# Shaping a minibinder against a CsbD family protein

The surface covered by this binder was a helical stretch near the N-terminus of a CsbD family protein from Bacillota, together with a small patch near its C-terminus. It was largely hydrophobic, with alanines and glycines between the larger side chains and a few lysines alongside.

Target sequence: MAFMDKLGQMANKVGEVAGDTFDYGKAKGKVVLEKGKIKDVKEAMGDYVYDAVSSSGEIDMDRIKAFCAEIDQHVANIEDLQAEARQSGDNLSETFGGREEE

Starting binder, 94 residues: SDEDEDDEDDEEEEEISEEEEEELIRKFRRIKRLLQRAITRAEENGNPKAARIIALILGDMTLVYRIFRKHPSMHRKFRKILYYGEMILEMLSQ

Co-folded model of the target and the binder:
Amino acid sequence: MAFMDKLGQMANKVGEVAGDTFDYGKAKGKVVLEKGKIKDVKEAMGDYVYDAVSSSGEIDMDRIKAFCAEIDQHVANIEDLQAEARQSGDNLSETFGGREEE
Amino acid sequence: SDEDEDDEDDEEEEEISEEEEEELIRKFRRIKRLLQRAITRAEENGNPKAARIIALILGDMTLVYRIFRKHPSMHRKFRKILYYGEMILEMLSQ
């Protein structure tokens, strides 16, 4: 077996890991951004509730539903990004845990 | 059935301690240094193709390292690249 062939094989293996890692890290970064947006919406909803109860004592449930719908959208975005990251991670972890039939 | 996924149990991956993180970083720096020396030796021995391939390997490993530094939860991927780095160094020592 030739040294250069083996070195080339190792370079290919390293390149696959780097490519999958890049895609996985990119998806993870987007997840962090979405989680921050969820935190912002929850804070805004809590501020609204506090102000409403402290002022008139009335809460507009349509506004609460709008906040929840916004959170639901960000949660869905995270699920999509995590599925994308999992596919990239599955490529990297196959030697790790053996095959999982999907 | 969602799970999380199956892997979720480790999508968070097991937490990695600061000591373990520092050890992985030290290991990467050692491997990087040795691969840089291997590049130089390959050039001196008249094998620029091997030098180029080793340089590409090091570049890809460095990419994984930088991503790990931003996202330490990706330590499994970083460990995998370090494992390949050790295998390459062992192969080069023959």

The binder met this surface with helices 2 and 3 and the loop between them. Every structure and binding outcome here was computed, and nothing was measured. Each trial applied several changes to the best design so far, called the baseline. Residues belong to the binder unless marked as the target's.

## The helix 3 face and its neighbors

In trial 1, Asp7→Ala, Ile81→Met and Tyr84→Trp left the modelled binder no more or less sticky. Position 7 lay outside the interface. On helix 3, Met81 added target Ala18 to its contacts, while Trp84 kept target Lys13 but gave up target Met10, Val14 and Val17. Gains and losses may have offset each other, and the baseline stayed.

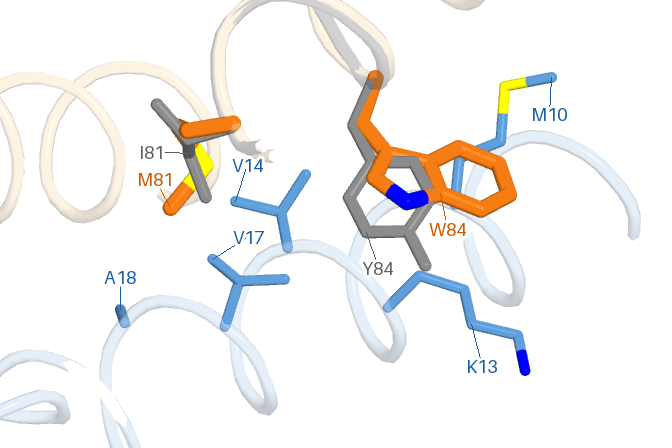
Tyr84→Trp and Ile81→Met near target Met10, Lys13, Val14 and Ala18, with old side chains gray, new ones orange and target residues blue. These views use one predicted model apiece and draw its polar contacts as dashes; the text follows the consensus of the predictions, so the two can differ.

Trial 2 combined Leu63→Phe, Val64→Ile, Lys77→Pro and Lys80→Leu, a non-event for predicted binding, and was not kept. Phe63 and Ile64 maintained hydrophobic packing from helix 2. Pro77 only grazed the target, and Leu80 exchanged a hydrogen bond to the backbone of target Leu92 for contact with target Thr95.

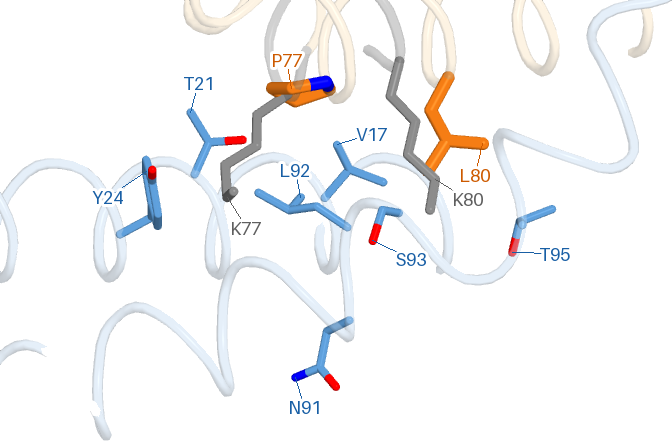
Lys80→Leu and Lys77→Pro near target Val17, Thr21, Leu92 and Thr95.

The Asn47→Arg, Lys77→Ser and Met91→Ser variant of trial 3 was expected to bind more weakly than the baseline. Loop residue Arg47 found no lasting partner, and Ser77 lost most of the lysine's packing. Ser91 hydrogen-bonded to target Lys6 but no longer reached target Leu7, suggesting that a polar contact poorly replaced hydrophobic cover.

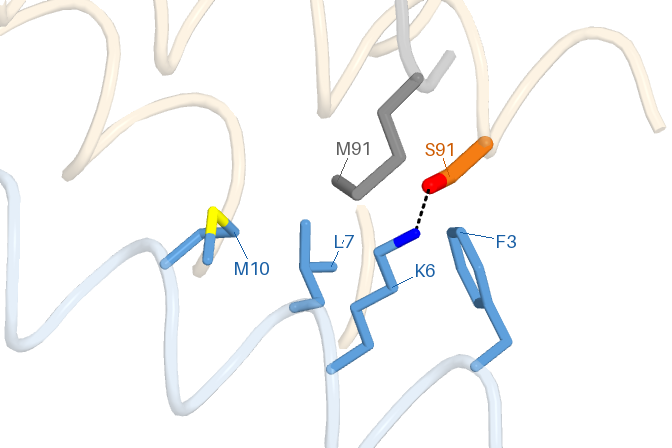
Met91→Ser near target Phe3, Lys6, Leu7 and Met10.

In trial 4, Leu63→Ile, Val64→Ala and Tyr84→His left the binder with a looser predicted hold. Ile63 still met target Phe22, but Ala64 lost target Ala18 and merely brushed target Thr21. His84 retained only target Lys13. Tryptophan had done the same without an overall penalty, so the smaller side chain at 64 was a plausible culprit.

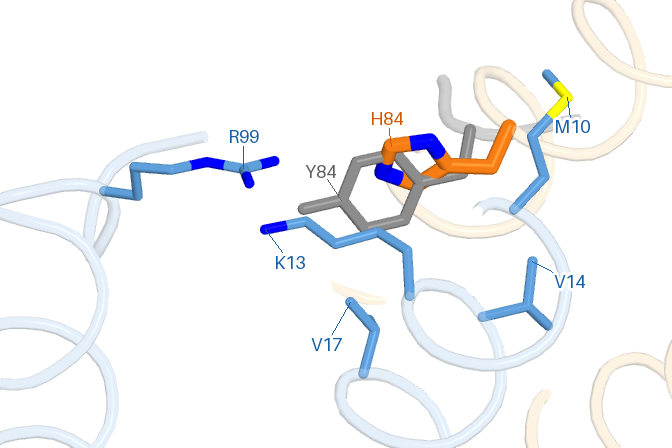
Tyr84→His near target Met10, Lys13, Val14 and Val17.

As for Glu5→Asp, Lys49→Ile and Lys80→Pro in trial 5, computed binding ended up worse. Position 5 stayed off the interface, and Ile49 on helix 2 kept target Met4. Pro80 met target Phe96 but lost target Val17 and the hydrogen bond to target Leu92. Proline may also have strained helix 3 here.

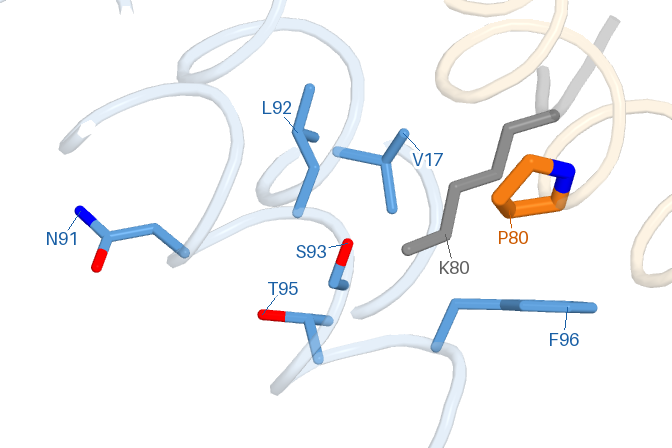
Lys80→Pro near target Val17, Leu92 and Phe96.

## The center of the interface

Taken together, Ile53→Val, Asp60→Arg, Lys77→Ala and Ile81→Val appeared to favor predicted binding in trial 6, and became the baseline. On helix 2, Asp60 had touched only target Ala18. Arg60 lay across target Val14, Gly15 and Ala18 and hydrogen-bonded to the backbone of target Ala11. Small residues leave a helix backbone accessible, which may suit arginine's long reach.

Val53 kept target Leu7, while Ala77 and Val81 covered less than their predecessors. The pose also shifted, bringing loop residues His71 and Ser73 onto target Tyr24, so no single change could take the credit.

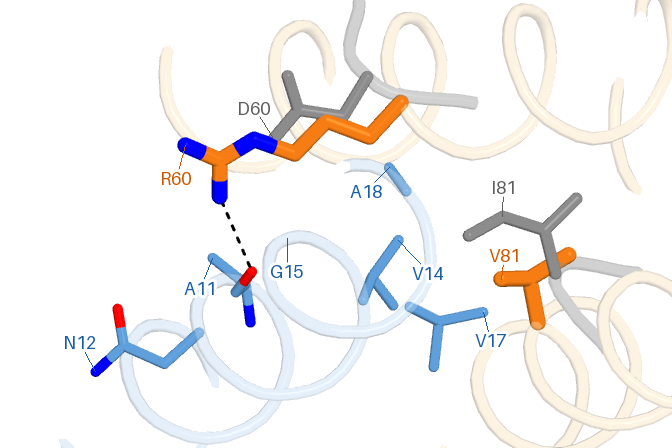
Asp60→Arg and Ile81→Val near target Ala11, Val14, Gly15, Val17 and Ala18.

In trial 7, Ile57→Lys, Ala77→Ser and Ile88→Met rendered the modelled binder far less sticky. No reliable bound arrangement emerged, so the new contacts could not be read. Ile57 on helix 2 had nestled among target Leu7, Met10, Ala11 and Val14, with Ile88 on helix 3 sharing the first two. Burying a charge there was probably costly.

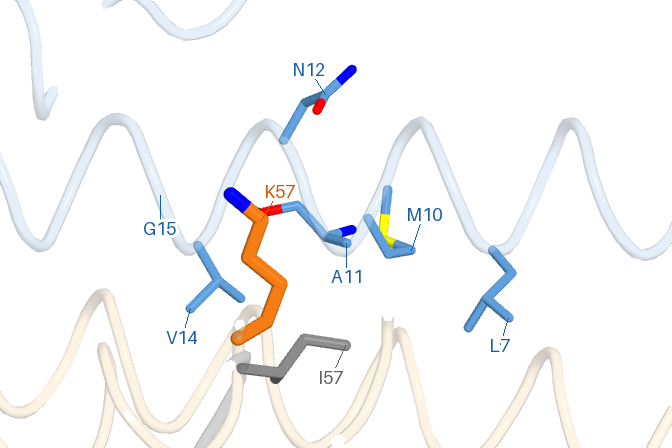
Ile57→Lys near target Leu7, Met10, Ala11 and Val14.

## The connecting loop and the flanking helices

Trial 8 brought His71→Phe, Lys80→Arg and Leu92→Arg, a gain for predicted binding that was carried forward. Where histidine had met only target Tyr24, Phe71 also covered target Gly25 and Lys28, plausibly because a flat, nonpolar ring fits over a glycine. Arg80 kept the backbone hydrogen bond to target Leu92, while the binder's own Arg92, at the end of helix 3, let go of target Phe3.

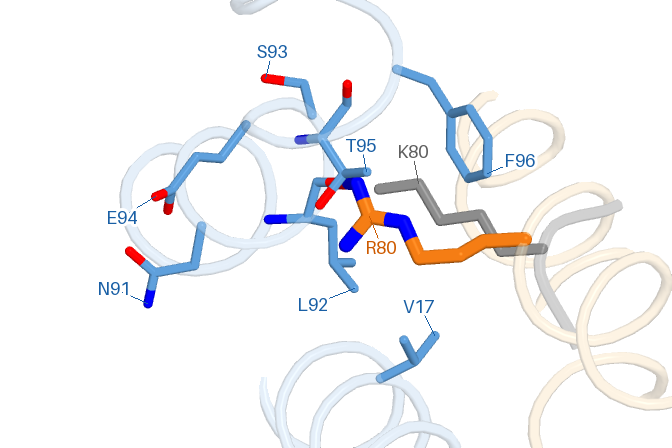
Lys80→Arg near target Val17, Leu92 and Phe96.

The Leu63→Gln, Ser73→His and Tyr83→Glu variant of trial 9 was expected to bind more weakly. His73 preserved the hydrogen bond to target Tyr24, and position 83 had no regular partner before or after. Gln63 lost target Phe22, hinting that this ring needed a nonpolar neighbor.

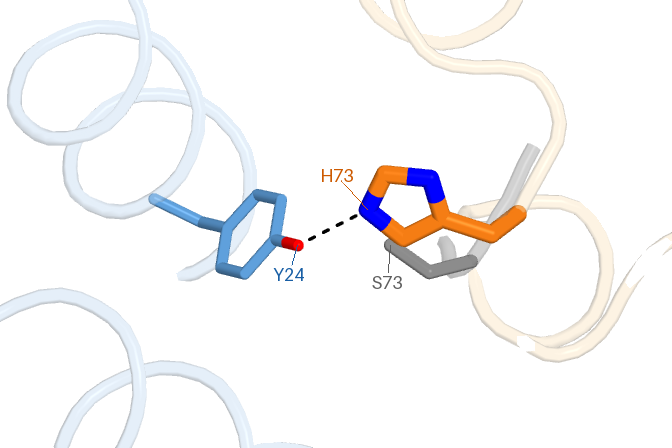
Ser73→His beside target Tyr24.

In trial 10, Asp6→Asn, Leu63→Ile and Ile67→Val gave a tighter predicted hold and became the baseline. Position 6 remained outside the interface. On helix 2, Ile63 kept target Phe22, and Val67 kept target Thr21 and Gly25. Elsewhere, Ile57 regained target Leu7 and Val81 reached target Val14, so the helices may have settled more snugly. Ile63 had also appeared in the weaker variant of trial 4, a reminder that accompanying changes matter.

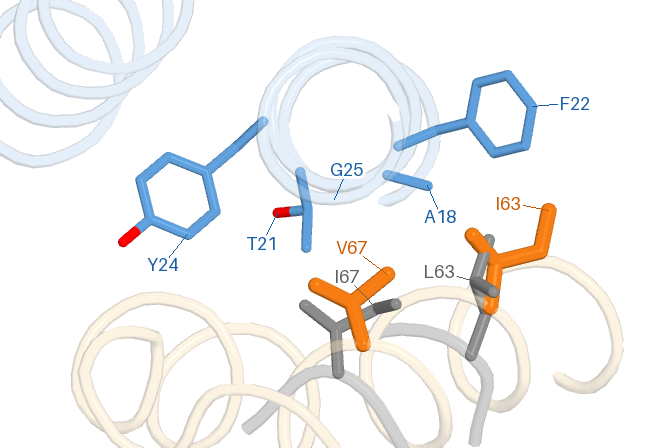
Ile67→Val and Leu63→Ile near target Thr21, Phe22 and Gly25.

As for Val67→Ala, Phe71→Leu and Met91→Glu in trial 11, computed binding ended up far worse. Ala67 and Leu71 both lost target Gly25, and Leu71 also lost target Lys28. Packing by Ile57 and Ile63 thinned too. A new salt bridge from Glu91 to target Lys6 evidently did not compensate.

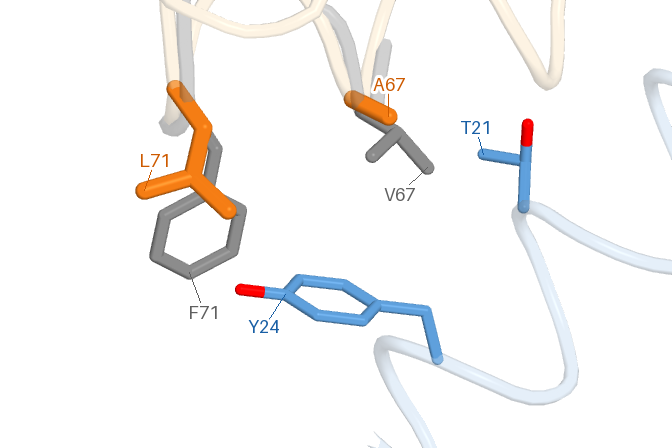
Phe71→Leu and Val67→Ala near target Thr21 and Tyr24.

Taken together, Val67→Leu, Phe71→Trp and Arg80→Tyr appeared to disfavor predicted binding in trial 12. Tyr80 added target Lys13 and Thr95, but neither Leu67 nor Trp71 held target Gly25, and Ile63 parted from target Phe22. The larger side chains may have crowded this end of the interface.

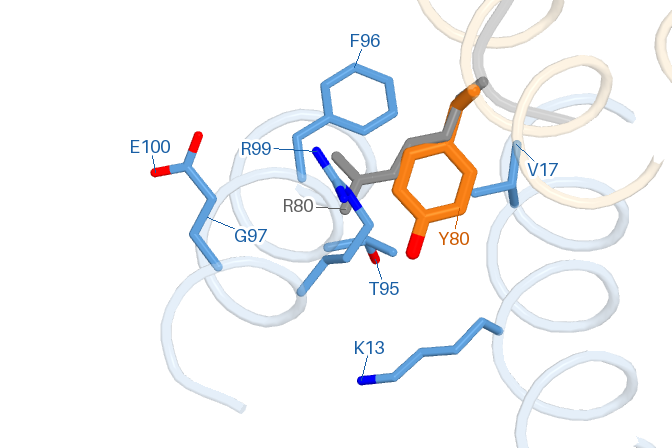
Arg80→Tyr near target Lys13, Val17, Thr95 and Phe96.

In trial 13, Glu11→Leu, Phe71→Tyr and Arg80→His left the modelled binder about as sticky as before, and the baseline stayed. Position 11, in the N-terminal tail, lost only glancing contacts. Tyr71 reproduced phenylalanine's coverage, consistent with a preference for that ring size. His80 kept target Phe96 but not target Val17.

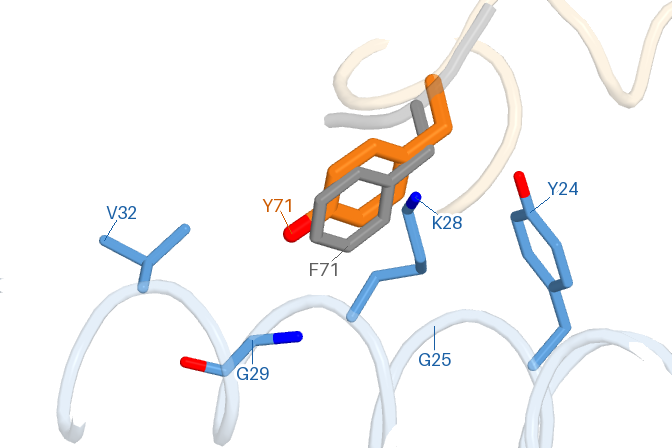
Phe71→Tyr near target Tyr24, Gly25 and Lys28.

## Along helix 2 and across to helix 3

Trial 14 introduced Arg60→Pro, Val67→Leu and Arg92→Tyr, a large loss for predicted binding. Pro60 lost the hydrogen bond to target Ala11, scarcely reached the surface arginine had covered, and may have distorted helix 2. Leu67 met target Phe22 in place of Ile63. Tyr92 only skimmed target Phe3, which Arg92 had recovered in the baseline.

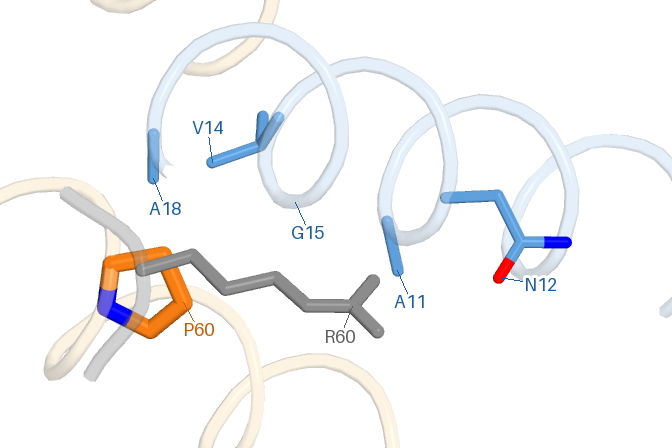
Arg60→Pro near target Ala11, Val14, Gly15 and Ala18.

The Ile54→Leu, Val67→Leu, Arg80→Phe and Arg92→Val variant of trial 15 was expected to bind more weakly. Each changed position kept its partners, and Phe80 added target Lys13 and Thr95, so these contacts did not explain the result. The cost may have been indirect, since Ile57 lost target Met10 and Val14.

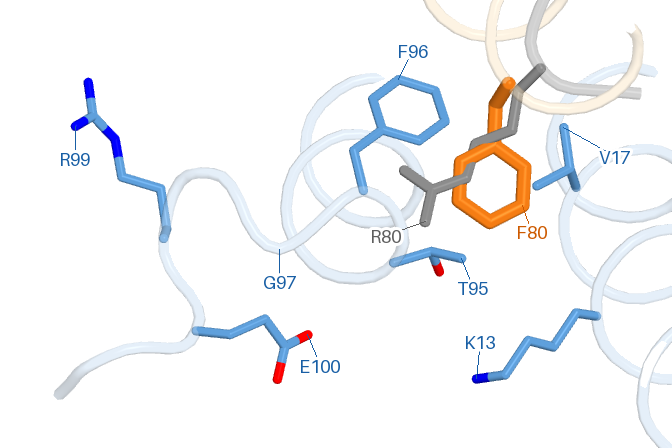
Arg80→Phe near target Lys13, Val17, Thr95 and Phe96.

In trial 16, Ala50→Leu, Phe71→Leu and Tyr84→Leu left a far looser predicted hold. Leu84 matched tyrosine's contacts, but Leu71 again missed target Gly25. Leu50 pressed against target Phe3 and Met4, which alanine had only grazed. Its bulk may have lifted helix 2, as Ile54 lost target Leu7 and Ile57 lost target Met10 and Val14.

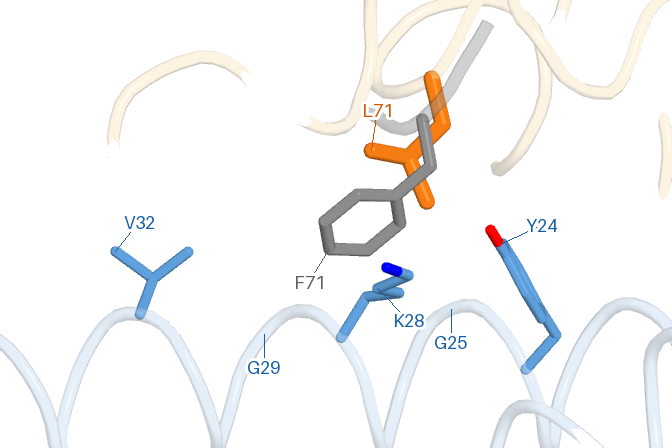
Phe71→Leu near target Tyr24, Gly25 and Lys28.

As for Val53→Phe, Arg60→His, Val64→Thr and Phe71→Met in trial 17, computed binding ended up far worse. Phe53 added target Met4, and Met71 kept the ring's partners. However, His60 lacked the bond to target Ala11, the more polar Thr64 lost target Val17 and Ala18, and Ser73 lost its bond to target Tyr24. These losses probably outweighed the added packing.

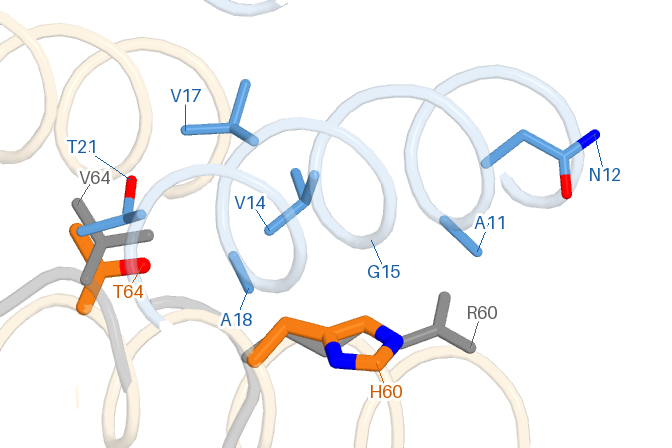
Arg60→His and Val64→Thr near target Ala11, Val17, Ala18 and Thr21.

## The whole interface

The best design came from trial 10 and was predicted to bind far better than the start, with a confidently modelled interface. It carried Asp6→Asn, Ile53→Val, Asp60→Arg, Leu63→Ile, Ile67→Val, His71→Phe, Lys77→Ala, Lys80→Arg, Ile81→Val and Leu92→Arg.

Final sequence: SDEDENDEDDEEEEEISEEEEEELIRKFRRIKRLLQRAITRAEENGNPKAARVIALILGRMTIVYRVFRKFPSMHRAFRRVLYYGEMILEMRSQ

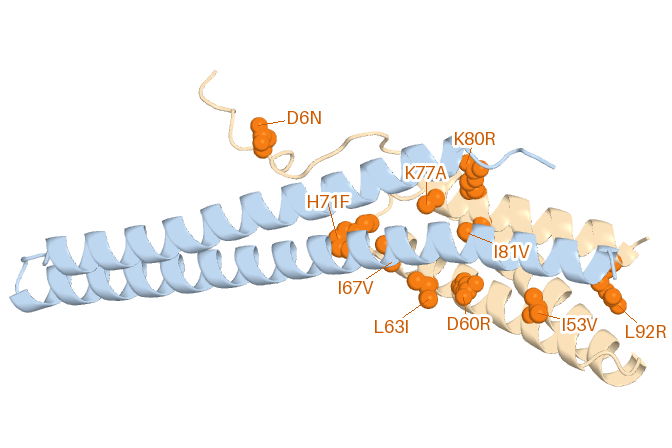
The final complex, with the target pale blue, the binder pale orange and side chains that differ from the start as orange spheres.

Because changes always came in groups, preferences at single positions remain inferences. The predictions favored a continuous hydrophobic ridge on helix 2: Ile57 against target Leu7, Met10, Ala11 and Val14, a nonpolar residue at 63 against target Phe22, valine or isoleucine at 64, and compact Val67 over target Thr21 and Gly25. They also favored Arg60 reaching the target backbone and phenylalanine or tyrosine at 71. Val81, Tyr84, Ile88 and Met91 supplied packing from helix 3, while alanine sufficed at 77.

The predictions disfavored designs with a charge at 57, proline at 60 or 80, polar replacements at 63, 64 or 91, leucine at 50, 67 or 71, or phenylalanine or tyrosine at 80. Above all, they favored keeping helix 2 closely seated over adding contacts at the rim.